Reshaping a nanobody against a DUF6883 domain

The target was a DUF6883 domain-containing protein from Opitutae bacteria. The site combined a loop and the helix after it with several strands and the tail of the chain, offering both nonpolar and charged side chains.

Target sequence: MELPSKENCYVDERKVTDYLLNTSQMPAAAKARFFISCGFTLDEWPELARALKAHGQTQCVVGTTESAYGAKYEIEGPLKCPDSRSPVVRSVWQIDKDELAPRLITAYPVLK

Starting nanobody: EVQLVESGGGLVQAGGSLRLFCAASGFTVSEYDMAWLRQAPGKRREWVALINRLGEIDYADSVKDRFTISRDNAKNTVSLQMNSLKPEDTAIYFCARIEFDEVDLWGQGTQVTVSS

The predicted pose of the binder on its target:
Amino acid sequence: MELPSKENCYVDERKVTDYLLNTSQMPAAAKARFFISCGFTLDEWPELARALKAHGQTQCVVGTTESAYGAKYEIEGPLKCPDSRSPVVRSVWQIDKDELAPRLITAYPVLK
Amino acid sequence: EVQLVESGGGLVQAGGSLRLFCAASGFTVSEYDMAWLRQAPGKRREWVALINRLGEIDYADSVKDRFTISRDNAKNTVSLQMNSLKPEDTAIYFCARIEFDEVDLWGQGTQVTVSS
Repeated sequence: MELPSKENCYVDERKVTDYLLNTSQMPAAAKARFFISCGFTLDEWPELARALKAHGQTQCVVGTTESAYGAKYEIEGPLKCPDSRSPVVRSVWQIDKDELAPRLITAYPVLK
Repeated sequence: EVQLVESGGGLVQAGGSLRLFCAASGFTVSEYDMAWLRQAPGKRREWVALINRLGEIDYADSVKDRFTISRDNAKNTVSLQMNSLKPEDTAIYFCARIEFDEVDLWGQGTQVTVSS
């Protein structure tokens, strides 16, 4: 199963700069440390945004959660990182009610 | 039914210690990110400590080195050891389950009051 409307998925700048690359803010601080350890940097934040967009477009849905505000899709597979590793990552995307494009909610490593 | 129940709050003098407990039912704590938040009178709820499903731990700067979050998988509980308590630690403390970087289950809270 693939992310619905995967070609239109997007990663908001603040999701990356304020959370996924921000080691000072719960609940995502540990996730930020992980991405930084893989070579992503705040100065080049678009690299993480592009990697996560590609992850959502190319990897498989492993879970779906429905709510009054839309549906969430969990995508799992290797993430290409600047340090040449491809750790298994889960990215979570939401299609809001009355919207078409999936937006990134979060991403984190999976122990496998 | 899933729920979280906090205990261990109370009145303590500045410099003292308390240990809070959060008992979970209906789910396994080690499968989720778990956190303590607190809310002082007239203030927004703030993050205090978090233990993620990989066992990684984070603290707010204001409590770092004084508070310790831990998880007991056999008892299905999360606890918060609070040492060197200050009057500004006075708040209702909430246990929380986190999914997708949001709280999806709250406890009812336990009051901690630190007198000077």

Residues are numbered sequentially along each chain, without an antibody numbering scheme. At the start, the binder's W47 and L50 lay against target M26 and P27, CDR2 also reached target A30, R33 and L111, and CDR3 spanned target K31 and the strands. All structures and binding effects here were computed, not measured. Each variant was built from and compared with the parent sequence, meaning the best design up to that point.

With E99L introduced in CDR3, predicted affinity held steady. Neither glutamate nor leucine made a lasting contact with the target, which probably explains the tolerance. The binder's D101 gained contacts with target Y19 and K31, but the parent stayed as it was.

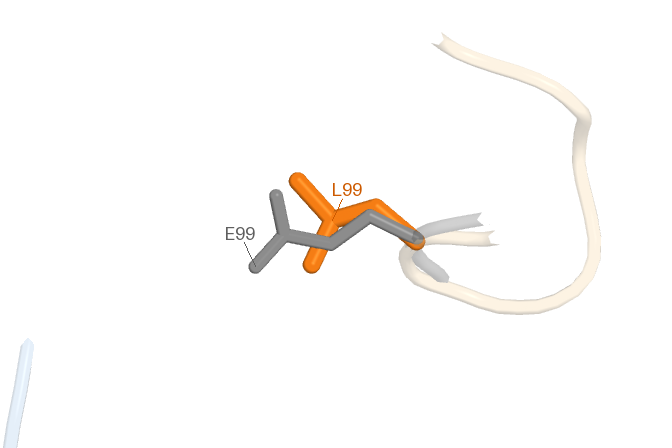
E99L, with no target residue close enough to draw; in close-ups the old side chain is gray, the new one orange and the target's residues blue. Dashes in these pictures mark polar contacts in a single prediction; the text counts only contacts that most of the models share.

The predicted outcome for D58P + F100H was a large loss. In CDR2, D58 had touched target M26 and formed a salt bridge with target R33, while F100 in CDR3 had rested against target K72, E74 and V92. The variant had no reliable modelled pose, and either replacement could have been responsible.

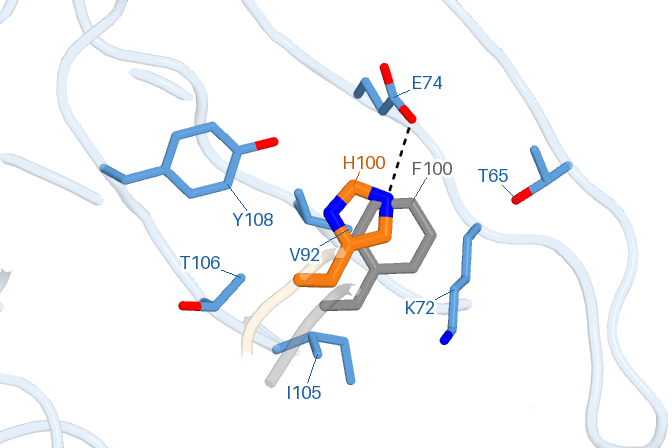
F100H beside target K72, E74 and V92.

L50F + D58G + F100L + D101H severely compromised predicted affinity, and the binder could not be placed with confidence. Among the residues replaced was D101, which had made a salt bridge with target K31 and a hydrogen bond to T106. Removing two acids that paired with basic target residues was a plausible cost, though four simultaneous changes left the cause open.

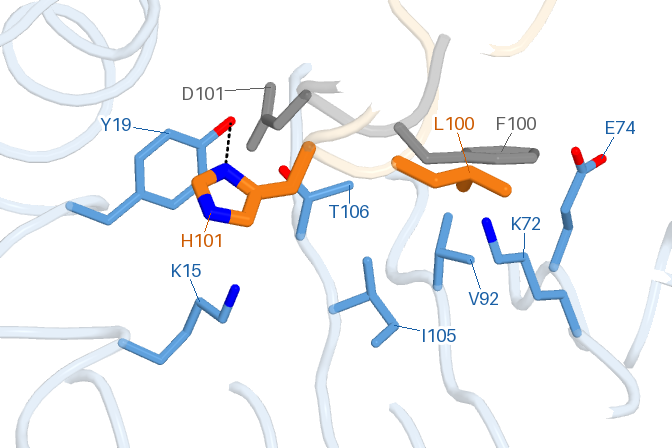
D101H and F100L near target K31, K72, V92 and T106.

With D58S introduced, computed affinity fell sharply, and no dependable pose emerged. Serine is shorter than aspartate and uncharged, so it could not keep the salt bridge with target R33. This parent appeared to depend on that pairing.

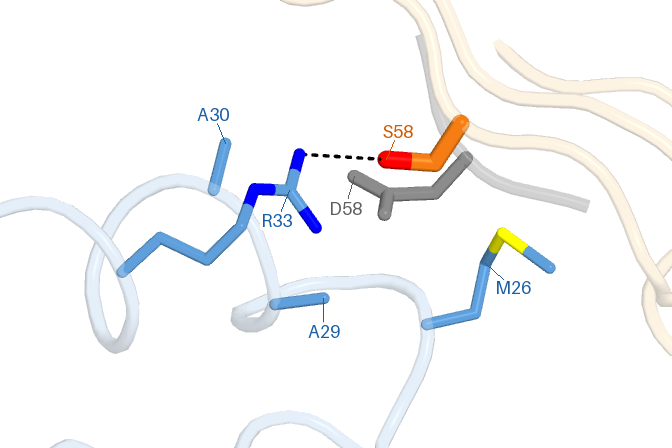
D58S beside target M26 and R33.

For D58S + F100Y, the prediction was a heavy loss, again with an uncertain binding position. Tyrosine added a hydroxyl to the ring that had faced target K72, E74 and V92. Since D58S had done similar damage alone, this said little about the tyrosine.

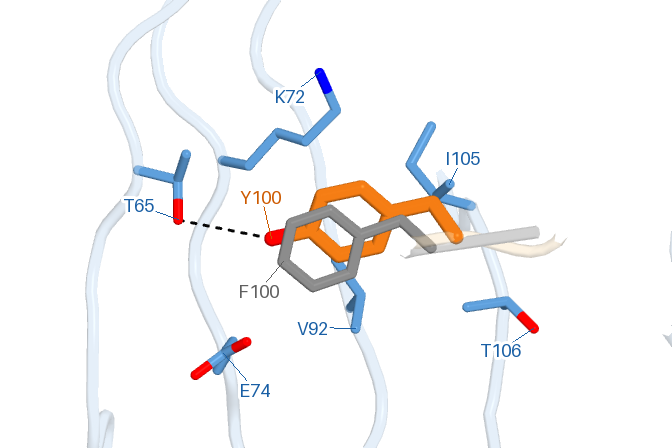
F100Y beside target K72, E74 and V92.

E99L + F100D boosted predicted affinity. L99 still had no lasting target contact, but the binder's D100 formed a salt bridge with target K72 and touched V92 and T106, while D101 fitted against target K31. Because E99L alone had been neutral, the aspartate was the likelier source of the gain. Pairing with the lysine apparently outweighed losing the aromatic ring and approaching the like charge of target E74. This became the parent sequence.

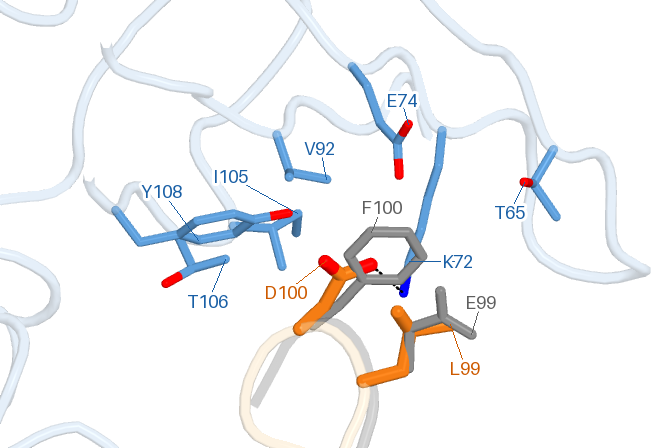
F100D and E99L, with target K72, E74, V92 and T106.

With L50Y + Y59I introduced in CDR2, modelled affinity dropped steeply. L50 had sat against target M26 and P27, whereas Y59 had only grazed M26. A bulky tyrosine may have crowded the leucine's place, but with two replacements and no trustworthy pose, that remained a guess.

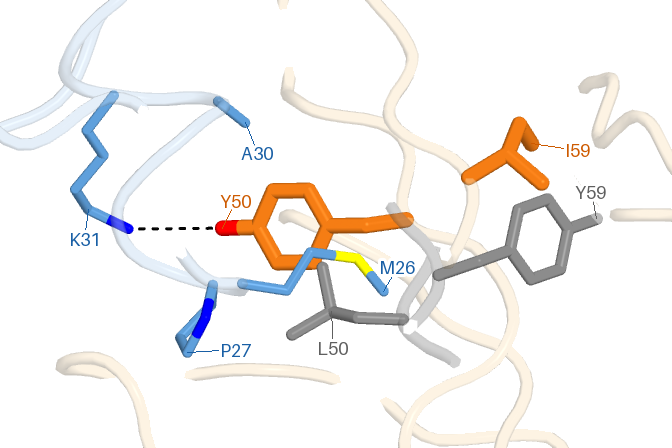
L50Y and Y59I near target M26 and P27.

The computed result for R53M, also in CDR2, was a wash. The arginine had touched target Y108 but sat close to the positive charge of target R90, and methionine kept neither interaction. Losing a contact and relieving a repulsion may have cancelled out. The parent was retained.

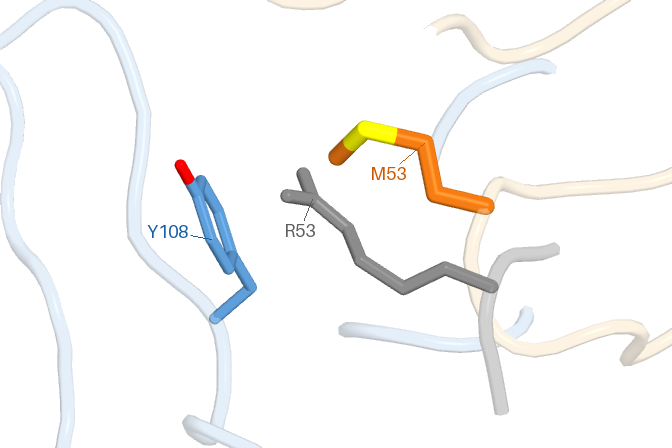
R53M beside target Y108.

N52D improved predicted affinity. This CDR2 position only brushed target A30 before and after, so its own contacts did not explain the gain. Nearby, the binder's L54 picked up target P109, and its E56 formed a salt bridge with target R33. The added negative charge may have suited this basic surface or subtly repositioned the loop. The replacement was carried forward.

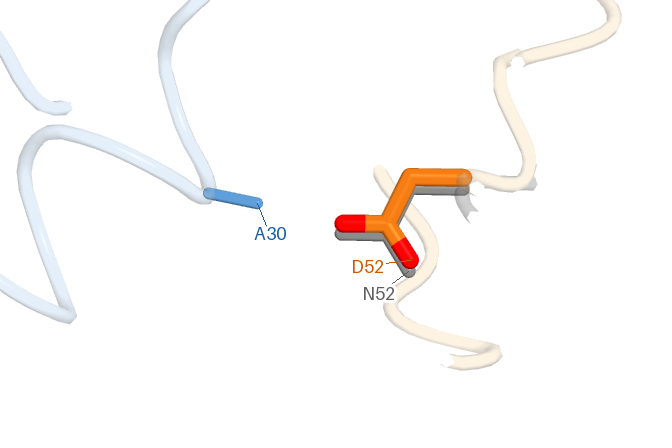
N52D beside target A30.

With L54I + D58P + D100N + D101N introduced, predicted affinity plunged, leaving no credible pose. The variant altered the leucine next to target P109 and removed the acids paired with target R33, K72 and K31. Asparagine resembles aspartate in shape but has no charge, so lost salt bridges were a reasonable suspect, though no single replacement could be blamed.

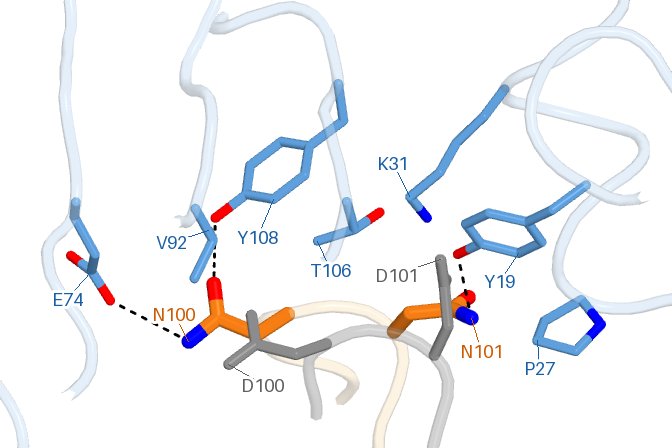
D101N and D100N near target K31, E74, V92 and T106.

For D58S, now on the parent carrying D52, L99 and D100, the predicted outcome was a wash. Serine kept the contact with target M26 and gave up the salt bridge to target R33, which instead formed a hydrogen bond with the backbone of the binder's I57. The binder's D101 also lost some contact with target K31. The same replacement had been very costly earlier, so the interactions added since then had probably made the D58 bridge dispensable. The parent did not change.

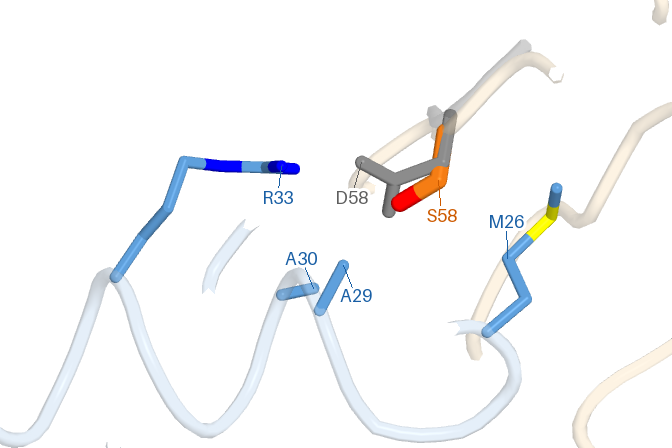
D58S with target M26 and R33.

D100R + D101N greatly weakened modelled binding, and no pose could be trusted. The two aspartates had paired with target K72 and K31. Arginine would bring a positive charge toward the first lysine, and asparagine would leave the second without this charged partner. Both could have hurt, and their effects were not separated.

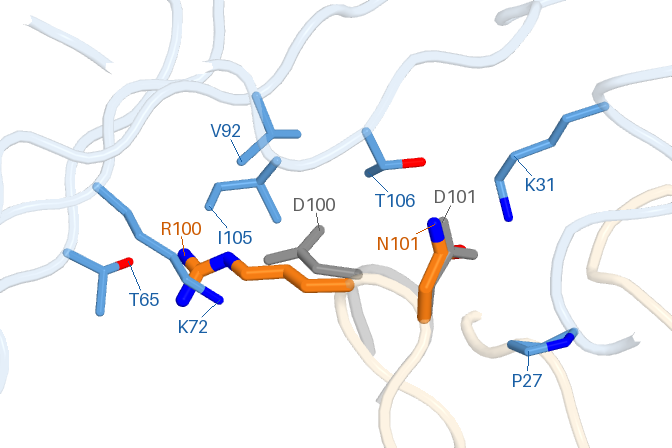
D101N and D100R laid onto the earlier design's pose, near target K31, K72 and T106.

With D52N + D100H introduced, computed affinity fell a long way. The binder's H100 hydrogen bonded to target E74 and still touched V92, but the salt bridge with K72 was gone. Returning to N52 left the faint contact with target A30 intact, while the binder's L50, L54 and E56 lost their links to target M26, P109 and R33, respectively. The variant undid two features of earlier gains, and the new hydrogen bond evidently did not compensate.

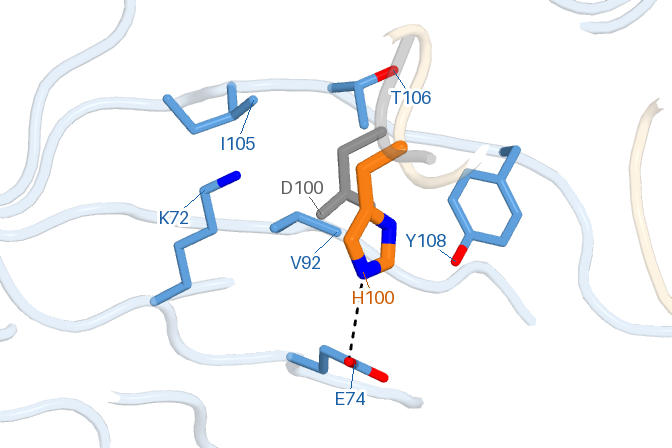
D100H beside target K72, E74 and V92.

The predicted outcome for E31D + D33E + D58S + I98V was a gain. In the binder's CDR1, position 31 stayed clear of the target, and the longer E33 preserved a salt bridge with target K31. V98 in CDR3 just skimmed target P27, as isoleucine had. S58 touched target M26 and, along with the I57 backbone, hydrogen bonded to target R33. The binder's L54 gained target V110, while its L50, R53 and E56 lost interactions with target M26, Y108 and A30. D58S alone had been neutral, so the gain seemed to need at least one of the other replacements. All four entered the parent sequence.

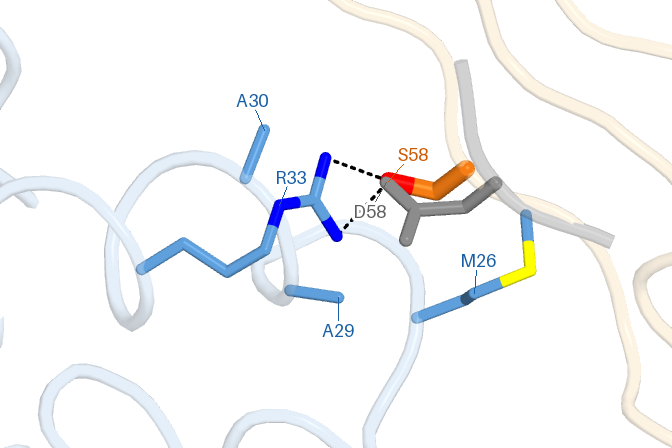
D58S next to target M26 and R33.

E33D + R53N badly compromised predicted affinity. The binder's shorter D33 lost the salt bridge with target K31, N53 made no lasting contact, and L54 slipped away from target V110 and K112. Aspartate had reached K31 in an earlier parent, and losing the binder's R53 had once been harmless, so the penalty probably depended on this background or on the combination.

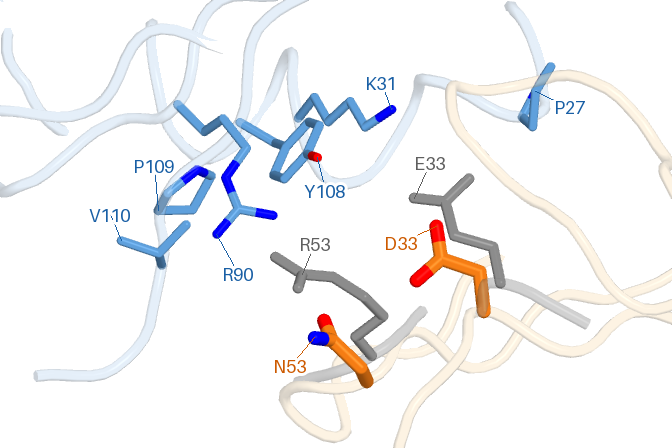
R53N and E33D near target K31, R90 and Y108.

With L50I + L54W introduced, modelled affinity declined sharply. The binder's I50 touched target M26 as well as P27. Its W54 covered target Y108 through L111, where leucine had covered P109 through K112. Both still made plenty of contact, so the contacts did not explain the loss, although a branched isoleucine or a bulky tryptophan may have fitted less comfortably.

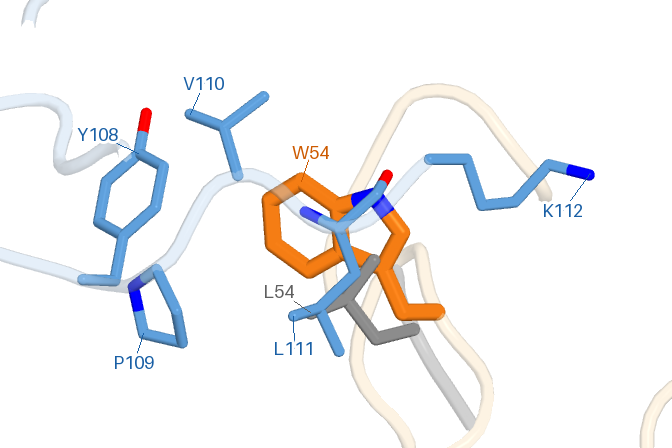
L54W along target Y108, P109, V110, L111 and K112.

The computed outcome for L50S was a large loss. Leucine had rested on target P27, while serine only grazed M26, and the binder's S58 lost its own M26 contact. New interactions from the binder's E56 to target R33 and from D101 to target Y19 did not rescue it. This single replacement suggested that the methionine and proline needed nonpolar cover that a small polar side chain could not supply.

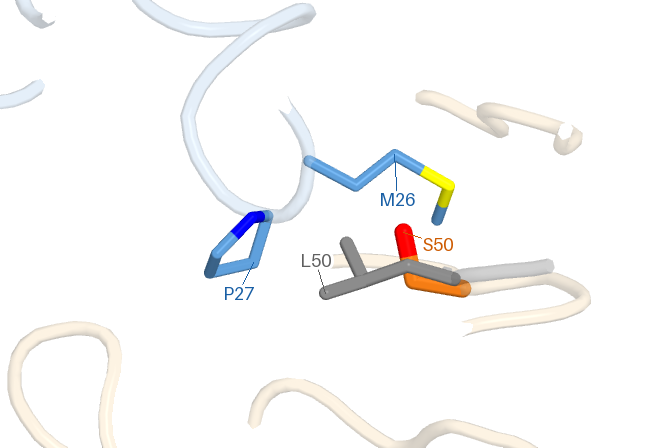
L50S beside target M26 and P27.

E33R + L50F + L54F + V98I strongly reduced predicted affinity, with no convincing pose. It put a positive charge where the binder had paired with target K31, swapped the leucines at target P27 and the tail for aromatic rings, and restored isoleucine near P27. Repulsion and crowding were both plausible, but could not be told apart.

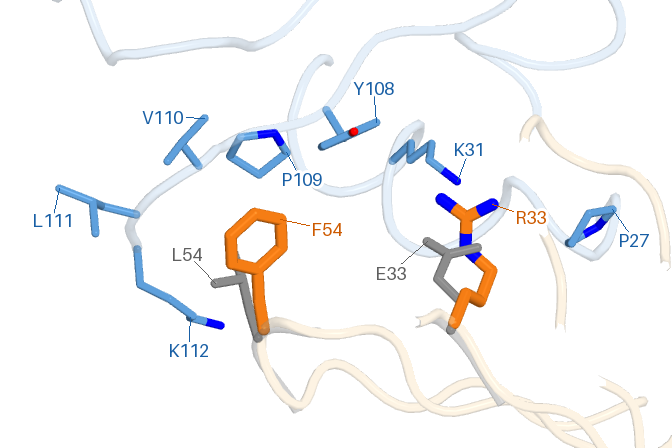
L54F and E33R laid onto the earlier design's pose, near target K31 and P109 through K112.

The best design overall carried E31D + D33E + N52D + D58S + I98V + E99L + F100D. Its predicted binding was far better than that of the start, and its modelled interface was confident.

Final nanobody: EVQLVESGGGLVQAGGSLRLFCAASGFTVSDYEMAWLRQAPGKRREWVALIDRLGEISYADSVKDRFTISRDNAKNTVSLQMNSLKPEDTAIYFCARVLDDEVDLWGQGTQVTVSS

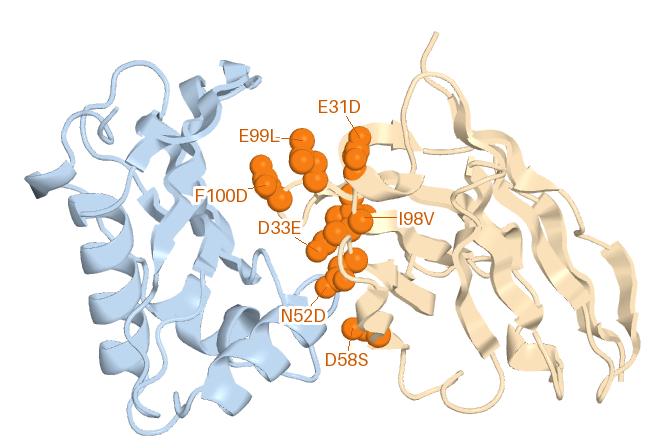
The whole final complex, with the target pale blue, the binder pale orange and side chains that differ from the start as orange spheres.

For this target, the predictions favored acidic side chains facing its lysines. The binder's E33 and D101 shared target K31, with D101 also hydrogen bonding to T106. Its D100 paired with target K72, and E56 with target K112. Aspartate was also preferred to asparagine at binder position 52, despite little direct contact. Target R33 could be met by D58 or, once the rest of the interface had improved, by hydrogen bonds from S58 and the I57 backbone.

The predictions also favored nonpolar cover in two places: the binder's W47 and L50 at target M26 and P27, and L54 along target P109 through K112. Binder position 99 tolerated either glutamate or leucine, and position 53 accepted methionine. The clearest thing to avoid was a small polar residue at position 50. Other substitutes for the two leucines, a positive charge at binder position 33 or 100, and loss of the acid at 101 appeared only in combinations, but every such variant was predicted to bind far worse.